An asparagine on a helix of the target, a DUF6471 domain-containing protein from Mesorhizobium sp., lay where the strands and second helix of a 93-residue minibinder converged. All structures and binding effects described here were predicted by computation, and none was measured in the laboratory.

Target sequence: MKAKDWNAEAKRVLKATLKRRGVTYAQLCDLLIQMGVSETEANLKNKISRGGFSFAFCLQCMAAIGDDSIYLGRDYMIEVDLQF

Starting binder sequence: SLRDRIIEFLEEKRGSDEEVKVFRDGGTTMVLIKQIDKNGNLKYYFSAEDEEDEDDPENGKILEISEKDYYSILKDLLEDENKKPIPFEDIDN

A model of the two together, with the target as the first chain:
């Protein structure tokens, strides 16, 4: 059984939010800088592309674009037996 | 193409001692460039192209970066088992 690539899932979730809001990496970088976060566009592209970013980084991005929720999607939800 | 874009960029800069490192996983290609510019100064660049962003005109845009960011990104890519180095001549494959 192939292990789930959680870095790829994190990348997908954050990119989906940026795409839904119509925010480019350049715009995200400017917004992060405006809120006092030290960042460069290249470093943003690297972090998001690799998907290994911290939850704090994810929160910074959400705050920068004014989004108050993270959409996980159903495709990577783990099914569990809830017949308690 | 990303290859043509990089070649044209390097020709425009008229630098020397170019080092181009390419890393790829699935649908993302990441390129680090190090060169000596026409004035003898070290310059560093980064580009990332994602197949999912094919409609984005900024996809694959070559960014000038600091020496600090160049080596930080290089370390990240060398340590990432999912990012495989590929020869520059294979970048369009």
């Amino acid at each position: 059984m192939k292990a789930k690539d959680w870095n790829a899932e994190a990348k997908r979730v954050l990119k989906a939010t940026l795409k839904r809001r119509g925010v480019t990496y350049a715009q995200l970088c400017d917004l992060l800088i405006q809120m006092g976060v030290s960042e460069t566009e290249a470093n943003l592209k690297n972090k998001i592309s690799r998907g290994g970013f911290s939850f704090a980084f994810c929160l910074q991005c959400m705050a920068a674009i004014g989004d108050d929720s993270i959409y996980l999607g159903r495709d990577y939800m783990i099914e569990v037996d809830l017949q308690f | 193409s990303l290859r043509d874009r990089i070649i044209e960029f390097l020709e425009e800069k008229r630098g020397s001692d170019e080092e181009v490192k390419v890393f790829r996983d699935g649908g993302t290609t990441m390129v680090l460039i190090k060169q000596i510019d026409k004035n003898g100064n070290l310059k560093y660049y980064f580009s990332a192209e994602d197949e999912e962003d094919e409609d984005d005109p900024e996809n694959g845009k070559i960014l000038e970066i600091s020496e600090k960011d160049y080596y930080s990104i290089l370390k990240d890519l060398l340590e990432d088992e999912n990012k495989k180095p590929i020869p520059f001549e294979d970048i369009d494959n």

That asparagine, target Asn46, was contacted by binder Met30, Phe46, Ile73 and Asp76. Nearby, target Ala42 met nonpolar binder side chains, while target Lys11, Lys15 and Arg50 formed salt bridges with binder aspartates. Each mutant was made from the working design, meaning the best binder up to that point.

## Mutant 1

Glutamine was put in place of binder Glu52, a loop residue with no persistent target contact. Computed against the working design, the mutation was flat for binding. Gln52 only grazed target Lys11 and Arg12, suggesting that the charge at this position contributed little in this design. Glu52 was retained.

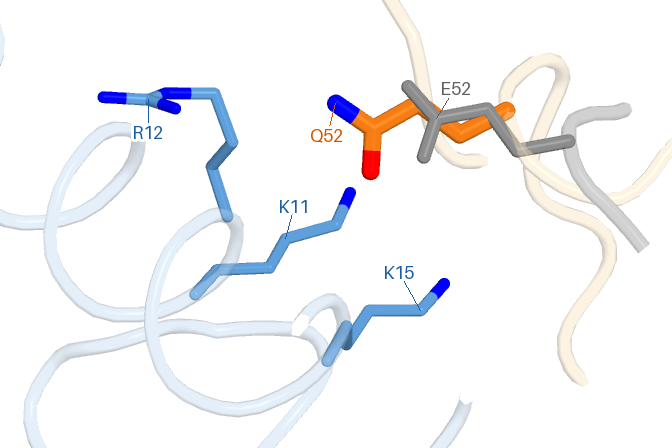
Glutamine (orange) in place of binder Glu52 (gray), with target Lys11, Arg12 and Lys15 in blue. Throughout, dashed lines are the polar contacts of just the one model drawn; the text counts only contacts that most of the models share.

## Mutant 2

This mutant had asparagine in place of Leu77, which sat in the binder's second helix and brushed target Asn46 and Arg50. Predicted affinity after the mutation was improved. Asn77 formed a hydrogen bond with target Asn46, although binder Ala48 lost contact with target Lys45. An amide probably suited these polar surroundings better than a hydrocarbon. The mutation was carried forward.

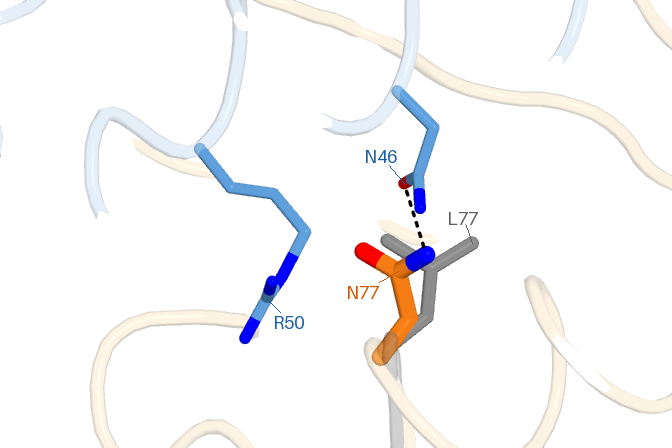
Asparagine in place of binder Leu77, with target Asn46 and Arg50.

## Mutant 3

Phenylalanine was tested in place of binder Ile73, which rested against target Ala42 and Asn46 from the second helix. Modelled affinity for the target worsened. The ring kept both contacts and reached target Asn43, and binder Glu58 gained a backbone hydrogen bond with target Lys45, but binder Asp69 lost its hydrogen bond to target Thr40. The added bulk may have disturbed the seating of the helix. Ile73 was kept.

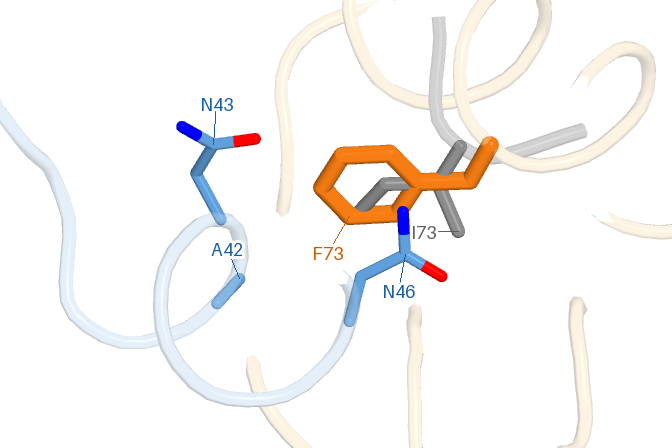
Phenylalanine in place of binder Ile73, with target Ala42, Asn43 and Asn46.

## Mutant 4

The binder's second helix received serine in place of Asp69 and tyrosine in place of Asn77. The old residues had formed hydrogen bonds with target Thr40 and Asn46, respectively. For this variant, predicted affinity declined sharply. The complex could not be modelled reliably, so no new contacts could be assigned. Serine may have been too short or tyrosine too bulky, but their effects were not separated. Both were discarded.

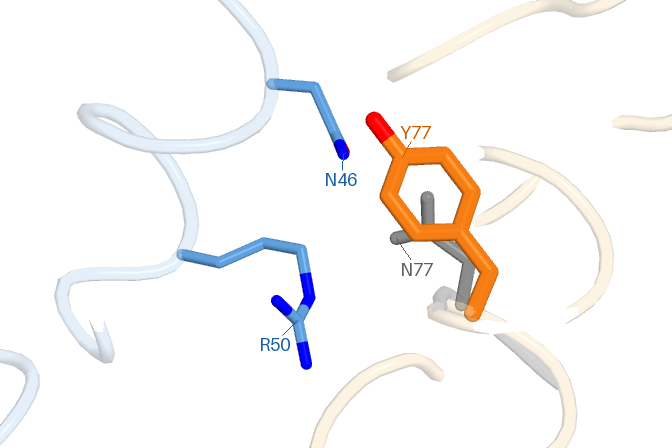
Tyrosine in place of binder Asn77, with the mutant superimposed on the earlier design's pose beside target Asn46 and Arg50.

## Mutant 5

Threonine was put in place of binder Asn82, a loop residue in marginal contact with target Asp5. Introduced into the working design, it produced no net change in computed binding. Thr82 made no lasting contact with the target, consistent with a peripheral position. The mutation was not adopted.

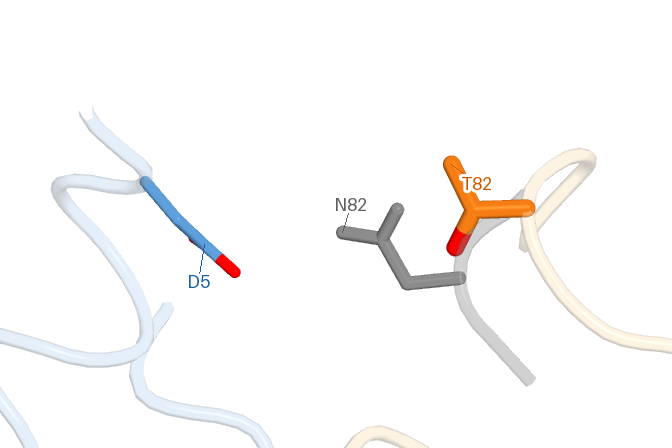
Threonine in place of binder Asn82, with target Asp5.

## Mutant 6

This mutant had tryptophan in place of Lys83, a binder loop residue that only just reached target Arg50. It was expected to bind more avidly than the working design. Trp83 lay against Arg50, and binder Met30, Ala48 and Glu58 gained contacts with target Arg50, Lys45 and Thr24, respectively. The hydrogen bond from binder Asn77 to target Asn46 was lost. An indole can stack on a guanidinium group, which plausibly made it a better neighbour for arginine than a positively charged lysine. Trp83 joined Asn77 in the working design.

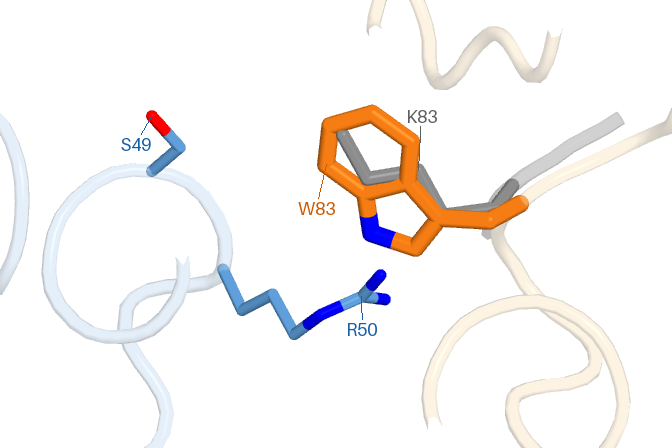
Tryptophan in place of binder Lys83, with target Ser49 and Arg50.

## Mutant 7

Tyrosine was tested in place of binder Asp53, a loop residue that formed salt bridges with target Lys15 and Lys19. Relative to the working design, the computed outcome was neutral for binding. Tyr53 leaned on target Lys15, while other contacts lapsed, including the salt bridge from binder Asp50 to that lysine. Packing by the ring may have offset the lost ion pairs. Asp53 stayed.

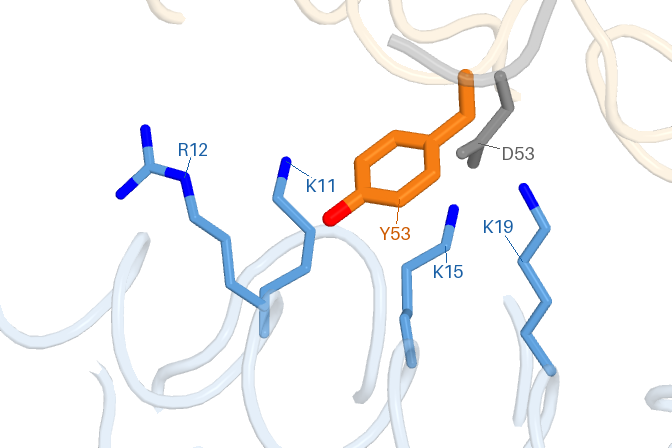
Tyrosine in place of binder Asp53, with target Lys11, Arg12, Lys15 and Lys19.

## Mutant 8

The binder received lysine in place of Glu58 and glutamate in place of Asp76. Glu58, in a loop, had touched target Thr24, shared a backbone hydrogen bond with target Lys45 and sat near the like charge of target Glu41. Asp76, in the second helix, had hydrogen-bonded to target Asn46. Predicted affinity after these mutations was reduced.

Lys58 kept only the backbone bond, whereas Glu76 preserved the hydrogen bond and added packing and a salt bridge with target Arg50. Binder Phe46, Lys61 and Ile65 lost contacts with target Lys45, Glu41 and Ala42, respectively. These losses may have outweighed the new ion pair, although neither mutation could be blamed individually. Neither was kept.

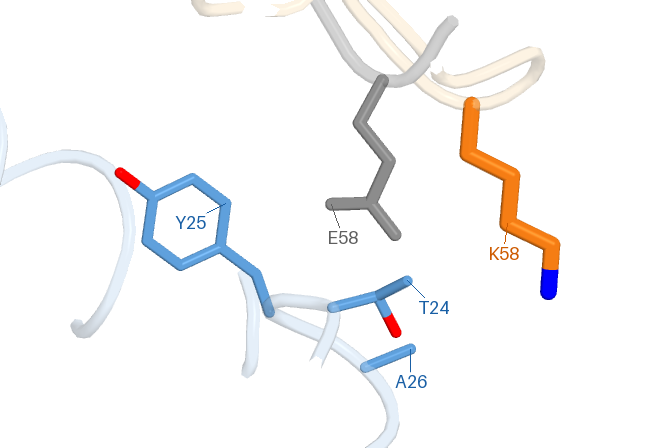
Lysine in place of binder Glu58, with target Thr24, Tyr25 and Ala26.

## Mutant 9

This mutant combined histidine in place of Phe46 with tyrosine in place of Leu63. From the binder's third strand, Phe46 had covered target Ala42, Lys45 and Asn46, while the loop residue Leu63 had touched target Glu41. For the double mutant, modelled affinity fell steeply. No dependable bound arrangement emerged. Replacing a nonpolar ring with a smaller, polar one was a plausible cause, but a contribution from the tyrosine could not be excluded. Both mutations were dropped.

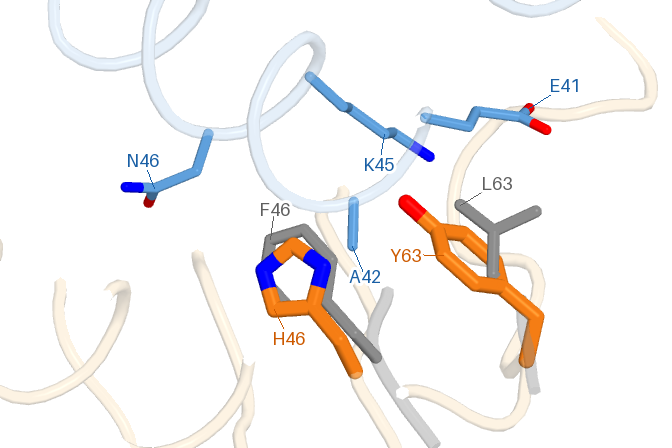
Histidine in place of binder Phe46 and tyrosine in place of binder Leu63, with target Glu41, Ala42, Lys45 and Asn46.

## Mutant 10

Arginine was put in place of binder Leu63, the loop residue lying against target Glu41. In the working design, this produced essentially no change in predicted binding. Arg63 found no stable partner despite the nearby acid. Binder Trp83 gained contact with target Ser49, while binder Phe46, Ala48 and Glu58 each lost some packing. The leucine's contact appeared dispensable, but with no gain the working design was left as it was.

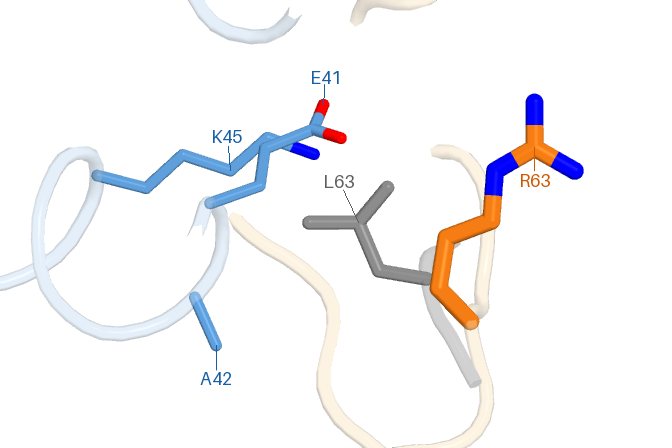
Arginine in place of binder Leu63, with target Glu41, Ala42 and Lys45.

## Mutant 11

The binder's second and third strands received glutamine in place of Met30 and valine in place of Ala48. Met30 had rested on target Asn46 and Arg50, and Ala48 on target Lys45. This binder was predicted to hold the target more tightly than the working design did.

Gln30 formed hydrogen bonds with target Asn46, Ser49 and Arg50, and Val48 fitted against target Ser49. Binder Glu58 lost its backbone bond with target Lys45, and binder Lys61 its salt bridge with target Glu41. The amide may have satisfied polar groups that methionine merely covered, and valine may have filled space, but their contributions were not isolated. Both were carried forward.

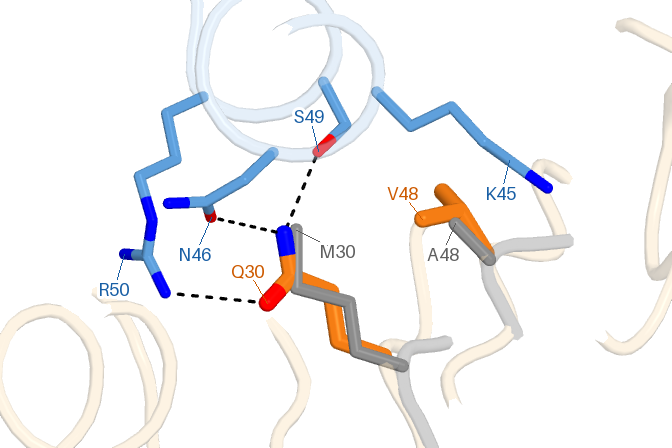
Glutamine in place of binder Met30 and valine in place of binder Ala48, with target Lys45, Asn46, Ser49 and Arg50.

## Mutant 12

Methionine was tested in place of binder Leu63, which now contacted target Glu41 and Ala42 from its loop. Computed binding was level with that of the working design. Met63 kept these contacts and extended to target Lys45, but others disappeared, including that between binder Val48 and target Ser49. The changes may have cancelled out, or the position may simply have been tolerant. Leu63 remained.

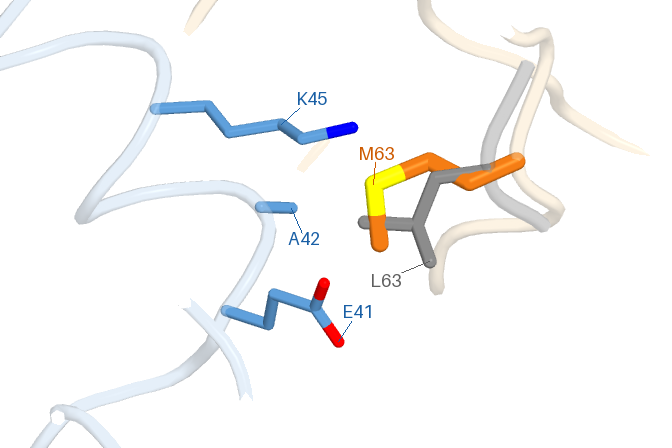
Methionine in place of binder Leu63, with target Glu41, Ala42 and Lys45.

## Mutant 13

This mutant had glutamate in place of Trp83, the binder loop residue lying against target Arg50. Affinity after the mutation was predicted to be lower. Glu83 formed a salt bridge with Arg50, and binder Asp25 and Asn82 picked up contacts with target Lys4, but binder Gln30 lost its hydrogen bond to the arginine. An exposed ion pair competes with water and was probably worth less here than the broad aromatic contact. Trp83 was retained.

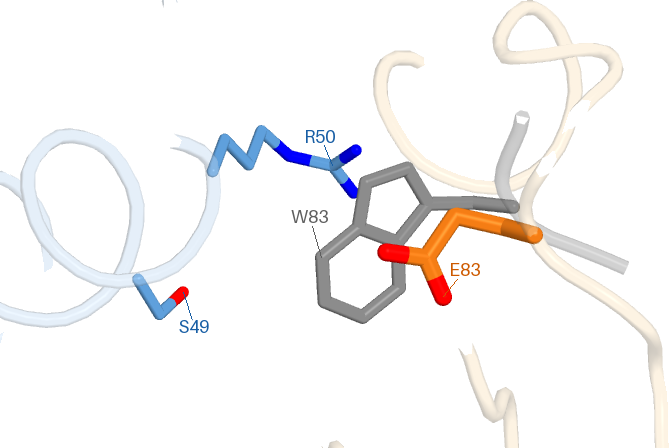
Glutamate in place of binder Trp83, with target Ser49 and Arg50.

## Mutant 14

The binder received glycine in place of Phe46 and valine in place of Ile65. The strand residue Phe46 had pressed against target Lys45 and Asn46, and the loop residue Ile65 against target Ala42. Modelled affinity for the target worsened greatly. Val65 still touched Ala42, but Gly46 made no consistent contact. Binder Gln30 lost its bonds to target Ser49 and Arg50, and binder Val48 also parted from Ser49. Removal of the ring was the likelier cause, although it was not tested alone. Both mutations were rejected.

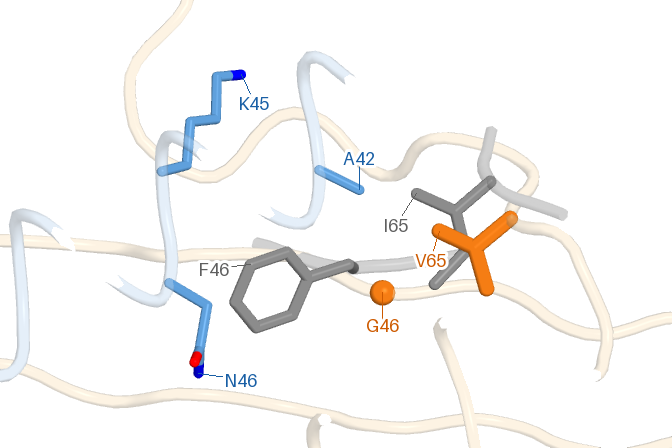
Glycine in place of binder Phe46 and valine in place of binder Ile65, with target Ala42, Lys45 and Asn46.

## Mutant 15

This mutant paired isoleucine in place of Leu63 with valine in place of Ile73. The binder's loop leucine had contacted target Glu41 and Ala42, and its helical isoleucine target Ala42 and Asn46. For this variant, predicted affinity held steady. Ile63 met target Glu41 and Lys45, and Val73 kept only target Asn46. Conservative aliphatic exchanges seemed tolerable, perhaps because other binder residues still covered target Ala42. Neither was adopted.

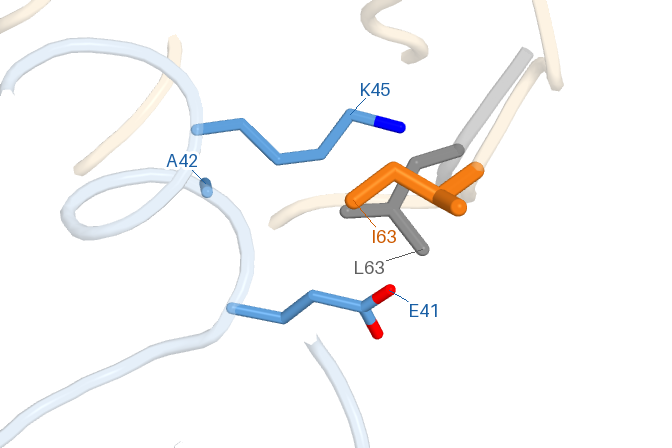
Isoleucine in place of binder Leu63, with target Glu41, Ala42 and Lys45.

## Mutant 16

The binder received tryptophan in place of Thr28 and lysine in place of Leu63. Thr28, on the second strand, had hydrogen-bonded to target Lys11, while Leu63 had touched target Glu41 and Ala42. Introduced into the working design, the pair produced a loss in computed binding.

Trp28 spread over target Lys11, Lys15 and Ser49 without that hydrogen bond. Lys63 formed a salt bridge with target Glu41 but approached the positive charge of target Lys45, and binder Phe46 and Val48 lost packing. Since arginine had been tolerated at position 63, crowding by tryptophan was a plausible but unproven explanation. Neither mutation was kept.

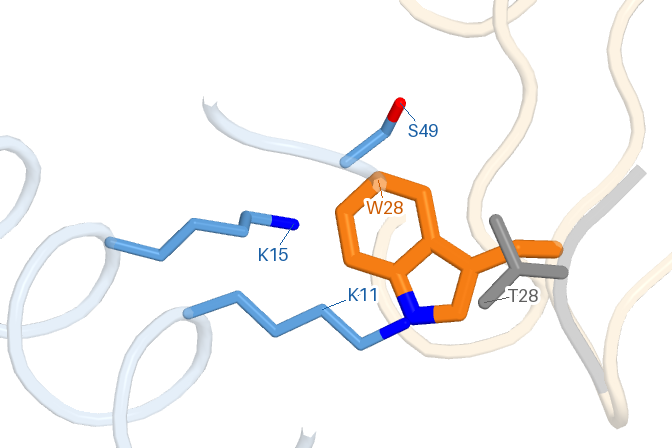
Tryptophan in place of binder Thr28, with target Lys11, Lys15 and Ser49.

## Final design and target preferences

The best design was mutant 11, which differed from the start by Gln30, Val48, Asn77 and Trp83. It was predicted to bind far better than the starting binder, and its interface was modelled with confidence.

Final binder sequence: SLRDRIIEFLEEKRGSDEEVKVFRDGGTTQVLIKQIDKNGNLKYYFSVEDEEDEDDPENGKILEISEKDYYSILKDNLEDENWKPIPFEDIDN

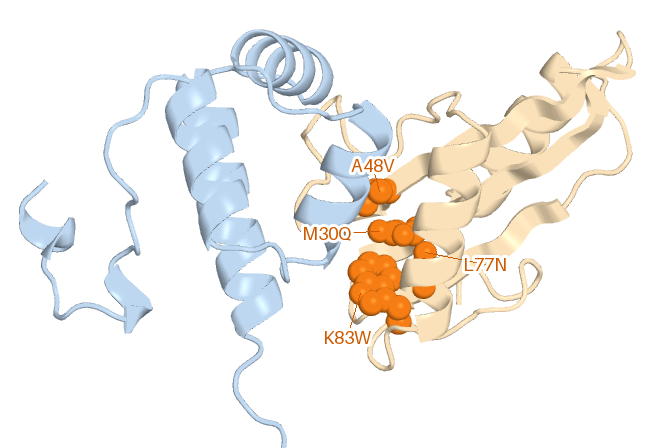
The final complex, with the target in pale blue, the binder in pale orange and side chains that differ from the start as orange spheres.

The predictions favored nonpolar cover over target Ala42, Lys45 and Asn46, supplied by phenylalanine at binder position 46 and aliphatic residues at 65 and 73. Around target Asn46, Ser49 and Arg50, they favored an amide at binder position 30 together with valine at 48, another amide at 77, and tryptophan rather than lysine or glutamate at 83. In the final model, binder Asn77 hydrogen-bonded to target Arg50, and binder Thr28, Asp69 and Asp76 to target Lys11, Thr40 and Asn46, respectively. Acidic binder residues at 50, 52, 53, 56 and 80 complemented the target's basic side chains, although single mutations at 52 and 53, like those at 63 and 82, made little predicted difference.

The predictions disfavored a bulky ring at binder position 73 and salt bridges gained at the expense of packing. On the less direct evidence of double mutants, they also argued against replacing binder Phe46 with a small or polar residue, or exchanging the compact hydrogen-bonding side chains at 28 and 77 for large aromatics.